# Mutating an antibody against a helix-turn-helix DNA binding domain protein

The target is a helix-turn-helix DNA binding domain protein: MAPTDDAPRHPSVQHTLELLSSSDELLAKYLAGVPFSGQEQVVRSVNYTAQEVAQHLSDGPELAAGLRKLLEARDCFERQAQIDADG

The starting antibody Fv, numbered sequentially along each chain: VH: QVQLVQSGAEVKKPGSSVKVSCKASGGNFSKFILHWVRQAPGQGLEYLGYIYIKYDQTNYNEKFKGRVTITADKSTSTAYMELSSLRSEDTAVYYCARLGVPFDIYDPAYWGQGTMVTVSS VL: DVVMTQSPLSLPVTLGQPASISCRSSQSIQYDPYETYLYWFQQRPGQSPRRLIYKVSRRDSGVPDRFSGSGSGTDFTLKISRVEAEDVGVYYCMQELYGPVTFGQGTKLEIK

This is the structural model for those sequences.
Amino acid sequence: MAPTDDAPRHPSVQHTLELLSSSDELLAKYLAGVPFSGQEQVVRSVNYTAQEVAQHLSDGPELAAGLRKLLEARDCFERQAQIDADG
Amino acid sequence: QVQLVQSGAEVKKPGSSVKVSCKASGGNFSKFILHWVRQAPGQGLEYLGYIYIKYDQTNYNEKFKGRVTITADKSTSTAYMELSSLRSEDTAVYYCARLGVPFDIYDPAYWGQGTMVTVSS
Amino acid sequence: DVVMTQSPLSLPVTLGQPASISCRSSQSIQYDPYETYLYWFQQRPGQSPRRLIYKVSRRDSGVPDRFSGSGSGTDFTLKISRVEAEDVGVYYCMQELYGPVTFGQGTKLEIK
């Protein structure tokens, strides 16, 4: 069952999904026609995966844990992207 | 569930202005990108512009730049589209719409019921 | 502006038969390997438009599975596998990648 924008999800799932959604700043950038950097594309890829997974799974402890692990993975990828930019 | 409710039909004379309102309920209004689209009788859809409410960020179709102004009032959860220097070819149904956010996987679309604006001498 | 061209503009169909609507963009509307910003809307007589398909092929919630979208690059298709009476209306494609947002001319679907 596909979720709707207004359908409530369990708070633990909802909170993590909000962290894994497009930032307001990235959306404003898109609307202004500004290209995304490689780092921004990495972040977008993880967020996309989280949103896709959540569309196909019911709320529960395994979904909440999986989304949290995706968030942690995104943090790692962002750190690597910063390392690459510094080098 | 988001609902968009627009103001009632208007009859205007050429040269005047019209301001159409669009009141939102549900969702987080400050995060909305609201688009304005019009449809002349028997014709297709024509884009006017948008407002990204959080940033008061607007962009207008070049065809209407200078005549269209889109604003929002967060305190009443209401957006407005004002079209000035009206002509008979501006006769149309005007819609406000949330057309979706392009890079999220799922973001539902919502349309207002439309506001008929008739421009006649 | 990106021009969106629909074909046919008028589509009479016998109930229960398939229907196919083409939409071509004047330039690619694929942003990156993940996203193509092509949408399909349905407008039933006397009603506001309603989104059917987003990002080429993804059905909105509540849209029957007889509707499907496909395509890439500049060429896109909306198909209805078995037309029902409730499908009467005008169908629009839309691109959202390049400002301004632009719509196709519309395809009027009617029952023969």

All structures and binding changes described here are computed predictions, not measurements.

## 1. VH positions 34 and 104

Which way does binding move with VH L to I at position 34 and D to L at position 104? Predicted binding barely moves, so the starting design remains the running best. VH position 34 has no lasting contact either way. VH L104 gives up aspartate's hydrogen bond to target S22, which appears dispensable here.

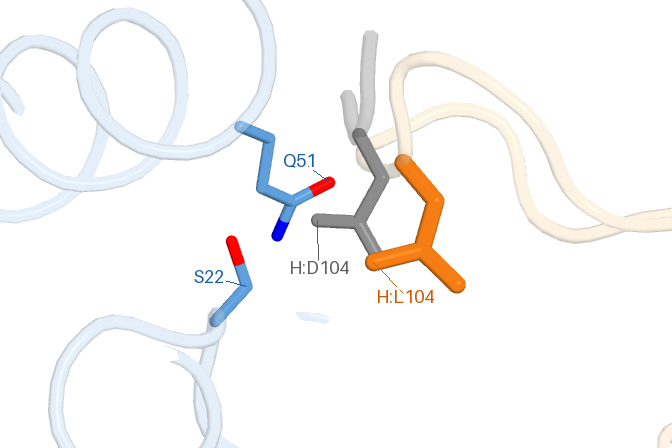
VH D to L at position 104, with the old side chain gray, the new one orange and target S22 and Q51 blue. Throughout, dashed lines are the polar contacts of just the one model drawn; a bond that most other predictions lack is treated as absent in the text.

## 2. VH position 50

What does VH Y to I at position 50 do to the interaction? It loosens the predicted interaction and is dropped. The tyrosine rests against target L31 and hydrogen-bonds to its backbone. Isoleucine lacks both the reach and the hydroxyl, a plausible cause, although the variant cannot be placed reliably on the target.

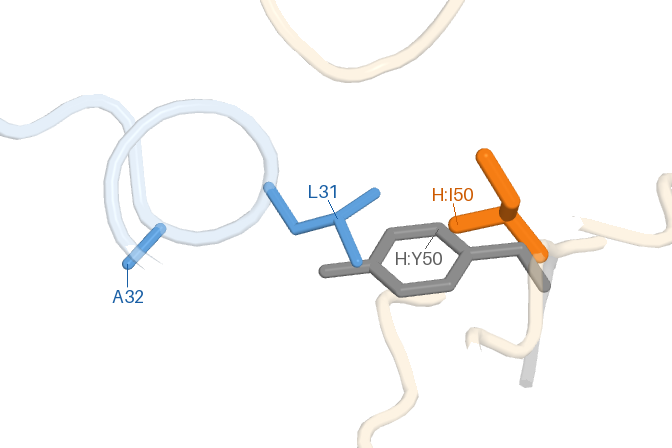
VH Y to I at position 50, with target L31 and A32.

## 3. VL position 96

Would VL E to L at position 96 strengthen binding? No, predicted binding stays about the same, and the glutamate remains. VL E96 hydrogen-bonds through its backbone to target Y30, which leucine only grazes. VL Y31 gains contact with that ring, perhaps compensating.

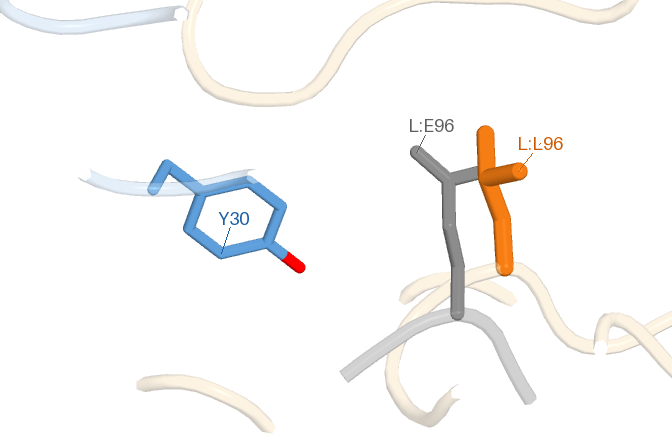
VL E to L at position 96, with target Y30.

## 4. VH position 31, VL positions 34 and 58

Is the binder better, worse or equivalent with VH K to Y at position 31, VL Y to N at position 34 and VL R to I at position 58? It is predicted to be far worse, and all three are dropped.

Beforehand, VH K31 forms a salt bridge with target D24, VL Y34 hydrogen-bonds to target S45, and VL R58 skims target Y48 and E52. The variant's placement is too uncertain to show what replaces these contacts, and no single mutation can be blamed.

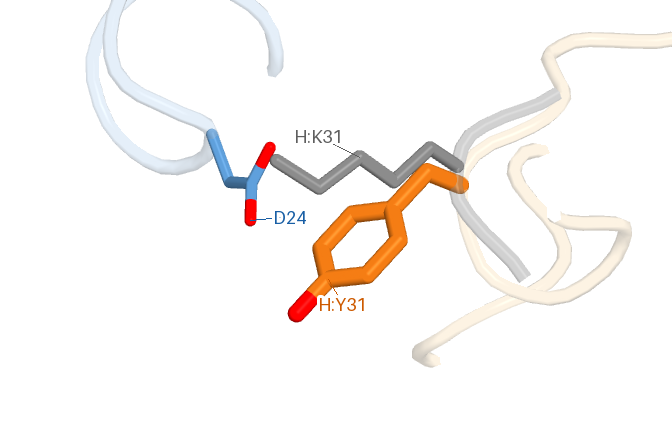
VH K to Y at position 31, overlaid on the earlier design's pose, with target D24.

## 5. VH position 103

Does VH F to L at position 103 increase binding, decrease it or leave it unchanged? Predicted binding increases, making this the running best. Leucine keeps phenylalanine's contacts with target S22, L26, L27, Y30 and F36, but leaves R44. Nearby, VH I105 reaches target S22. The smaller, more flexible side chain may fit this mostly hydrophobic pocket better.

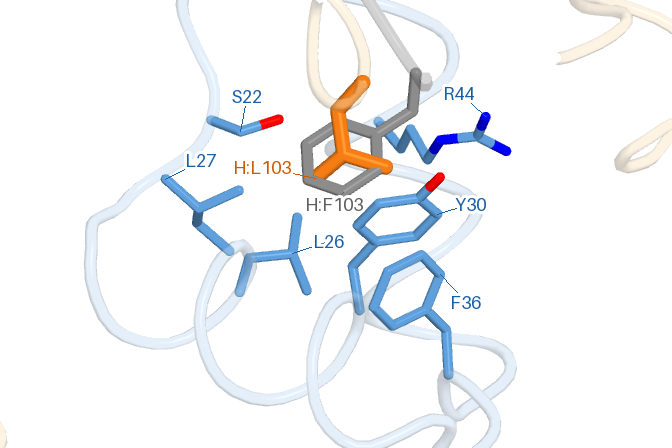
VH F to L at position 103, with target S22, L26, L27, Y30, F36 and R44.

## 6. VL position 37

How does binding shift with VL Y to R at position 37? Predicted binding deteriorates sharply, so the tyrosine stays. Arginine preserves the packing against target Y30 and adds a hydrogen bond to it, while VH I105 loses target S22. These contacts do not explain so large a drop.

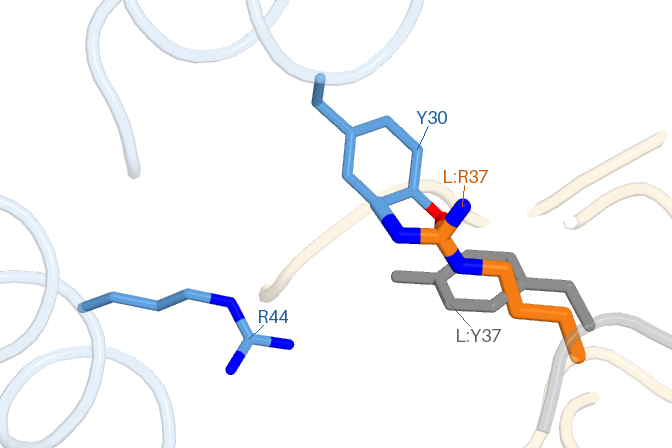
VL Y to R at position 37, with target Y30 and R44.

## 7. VH position 101, VL position 98

What happens to the interaction with VH V to N at position 101 and VL Y to Q at position 98? The modelled interaction tightens, and both join the running best.

VH N101 lies against target L27, where valine made no lasting contact, while VL position 98 stays unengaged. VH D104 also gains a hydrogen bond to target Q51, and VH I105 moves from target S22 to Y48. This suggests that the CDR-H3 loop resettles, though either mutation could be responsible.

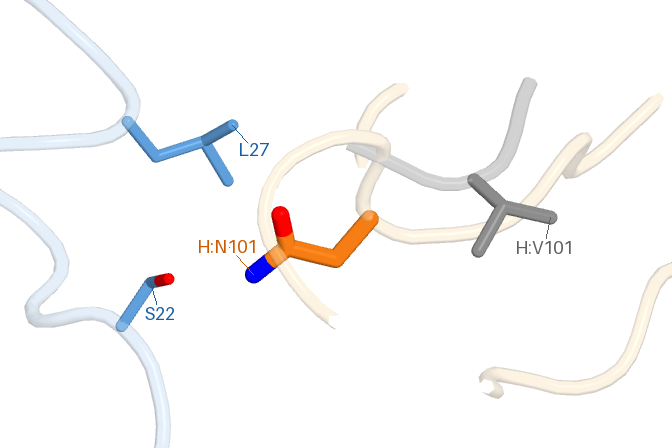
VH V to N at position 101, with target S22 and L27.

## 8. VL position 58

Would binding get stronger with VL R to M at position 58? No, it is predicted to weaken, and the arginine stays. In the running best, VL R58 hydrogen-bonds to target Y48 and forms a salt bridge with target E52. Neutral methionine merely brushes target Q55, so the lost polar contacts probably matter.

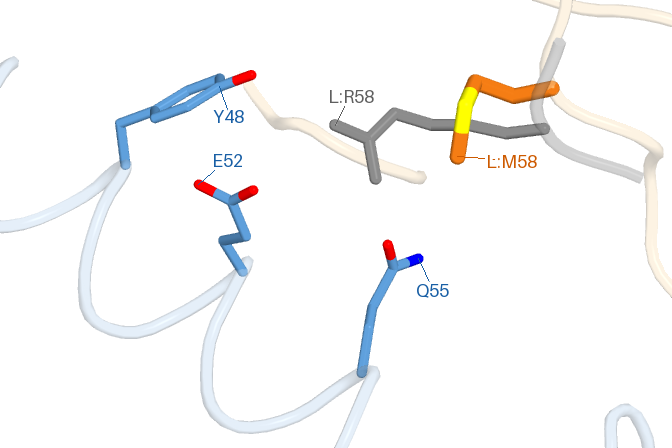
VL R to M at position 58, with target Y48, E52 and Q55.

## 9. VH position 106, VL position 58

Do VH Y to V at position 106 and VL R to N at position 58 make a better, worse or equivalent binder? The prediction is a worse one, and neither is kept. Valine meets target Q55 more fully than tyrosine does, but the short, neutral asparagine loses target Y48 and E52. As with methionine, removing the arginine is the likely cost.

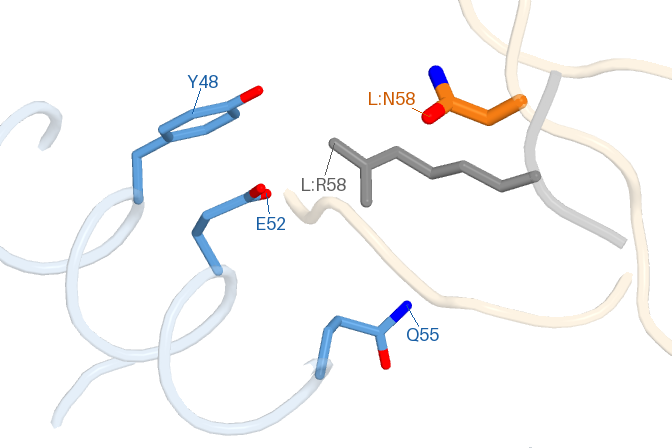
VL R to N at position 58, with target Y48, E52 and Q55.

## 10. VL position 97

Is binding increased, decreased or unchanged by VL L to M at position 97? Computed binding is essentially unchanged, so the leucine remains. It sits against target Y30, which methionine hardly reaches. VL Q98 picks up contact with that ring, possibly offsetting the loss.

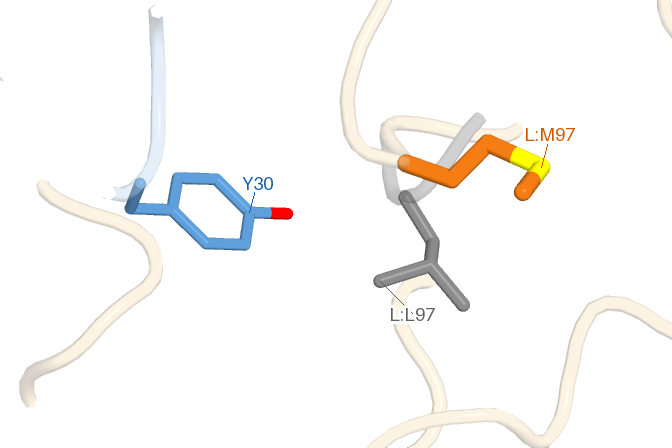
VL L to M at position 97, with target Y30.

## 11. VH position 52

In which direction does VH Y to E at position 52 take binding? Predicted binding deteriorates greatly, and the mutation is dropped. Tyrosine hydrogen-bonds to the side chain and backbone of target D24 while covering target L27, A28 and L31. Glutamate only grazes the last two, and the salt bridge from VH K31 to target D24 disappears. A negative charge probably suits neither the hydrophobic patch nor its acidic edge.

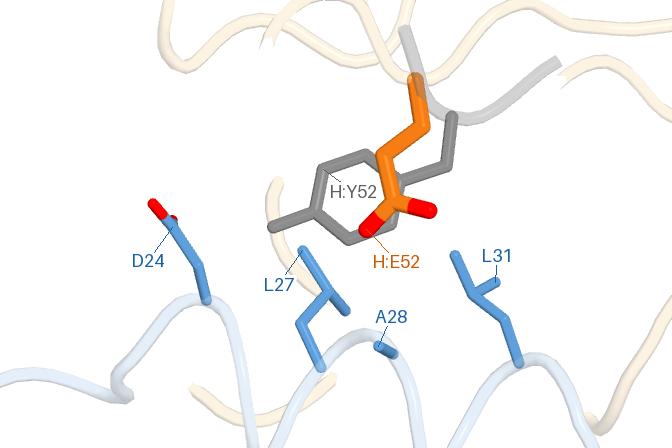
VH Y to E at position 52, with target D24, L27, A28 and L31.

## 12. VH position 33, VL positions 31 and 37

What do VH I to V at position 33, VL Y to G at position 31 and VL Y to R at position 37 do to the interaction? They are predicted to tighten it, and all three enter the running best.

VH V33 retains contact with target L27 and L31, while VL G31 gives up target Y30, F36 and R44. VL R37 hydrogen-bonds to target Y30, despite lying near the positive target R44. This arginine fared badly in variant 6, so context appears decisive. Glycine may make room for it, but no variant isolates that effect.

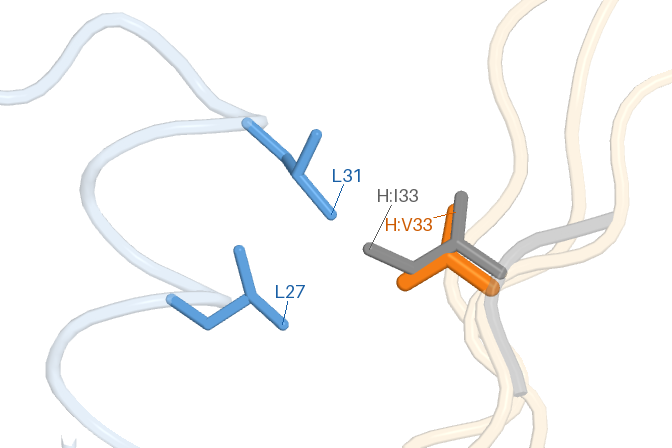
VH I to V at position 33, with target L27 and L31.

## 13. VH position 33, VL positions 34 and 37

Would VH V to T at position 33, VL Y to A at position 34 and VL R to F at position 37 strengthen binding? No, it is expected to weaken greatly, and none is kept.

The more polar threonine holds target L31 but loses L27. Alanine forfeits tyrosine's contacts with target R44, S45 and Y48, and phenylalanine cannot supply arginine's hydrogen bond to target Y30. The salt bridge from VL D32 to target R44 also goes. Any of these losses could contribute.

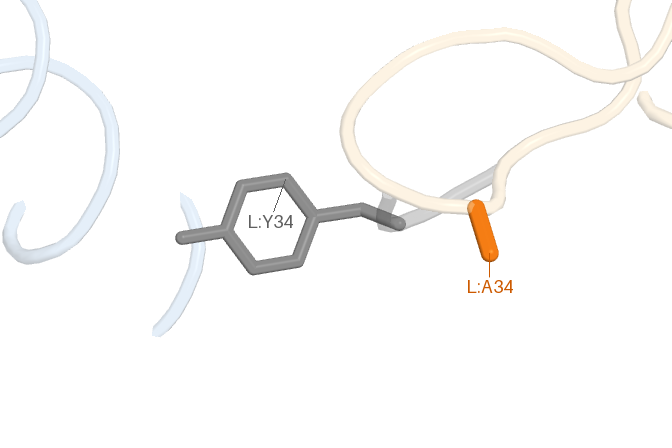
VL Y to A at position 34, with the old binder overlaid on the new pose and no target residue close enough to draw.

## 14. VH positions 55 and 102

Are VH Y to K at position 55 and P to M at position 102 better, worse or neutral for binding? They are predicted to be worse, and both are dropped. Lysine keeps target D24 and A28 and adds a salt bridge to target E25. Methionine keeps target Y30 but loses L27, which VH N101 also leaves. Proline's rigidity may help hold the loop there.

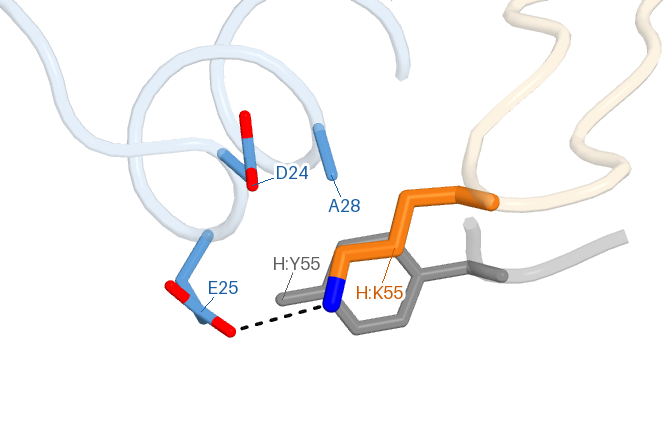
VH Y to K at position 55, with target D24, E25 and A28.

## 15. VH positions 50 and 106, VL position 54

Does binding rise, fall or hold with VH Y to T at position 50, VH Y to L at position 106 and VL Y to I at position 54? Predicted binding falls, so the running best stands.

Leucine engages target L17, Q51 and Q55, where tyrosine only skimmed Q55. However, VH T50 loses the hydrogen bond to target L31's backbone, and VL I54 loses one to target Q55. The first loss echoes variant 2 and may explain part of the decline.

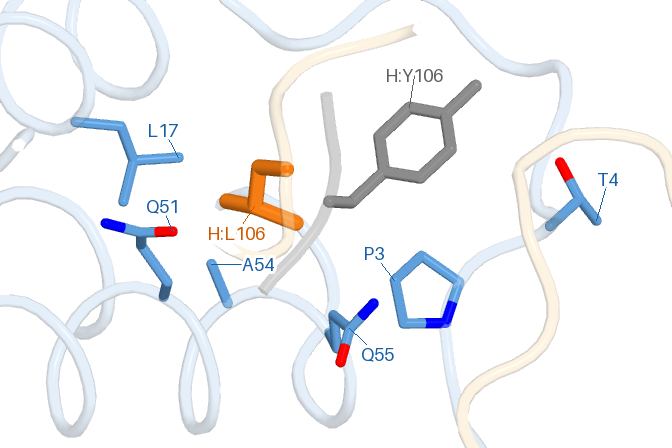
VH Y to L at position 106, with target residues including L17, Q51 and Q55.

## What this target wants

The overall best is variant 12, predicted to bind far better than the start: VH: QVQLVQSGAEVKKPGSSVKVSCKASGGNFSKFVLHWVRQAPGQGLEYLGYIYIKYDQTNYNEKFKGRVTITADKSTSTAYMELSSLRSEDTAVYYCARLGNPLDIYDPAYWGQGTMVTVSS VL: DVVMTQSPLSLPVTLGQPASISCRSSQSIQGDPYETRLYWFQQRPGQSPRRLIYKVSRRDSGVPDRFSGSGSGTDFTLKISRVEAEDVGVYYCMQELQGPVTFGQGTKLEIK

It carries V33, N101 and L103 in VH and G31, R37 and Q98 in VL, and its interface is modelled with confidence.

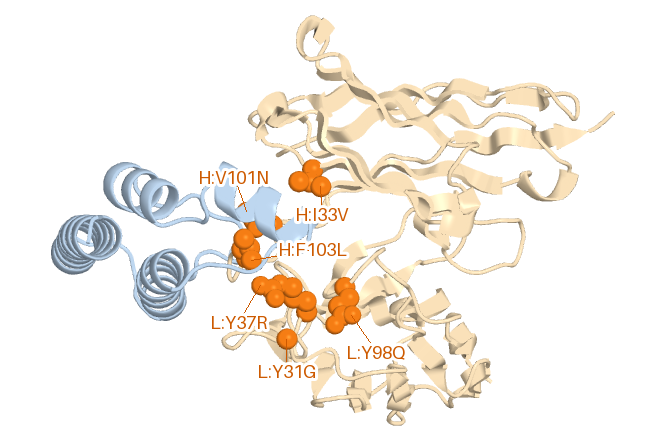
The final complex, with the target pale blue, the binder pale orange and side chains that differ from the start as orange spheres.

The predictions favor close packing over target L27, Y30 and L31. That means tyrosines at VH 50 and 52, which both pack and hydrogen-bond, and leucine over phenylalanine at VH 103. Combined mutations suggest, less firmly, a hydrophobic residue at VH 33, proline at VH 102 and tyrosine at VL 34.

Around this core, the favored design pairs opposite charges: VH K31 and K54 with target D24, VL D32 with target R44, and VL R58 with target E52. Only the last is tested by a single mutation.

The predictions argue against an acid at VH 52, a smaller side chain at VH 50 and a neutral one at VL 58. They support arginine at VL 37 only alongside the other retained mutations.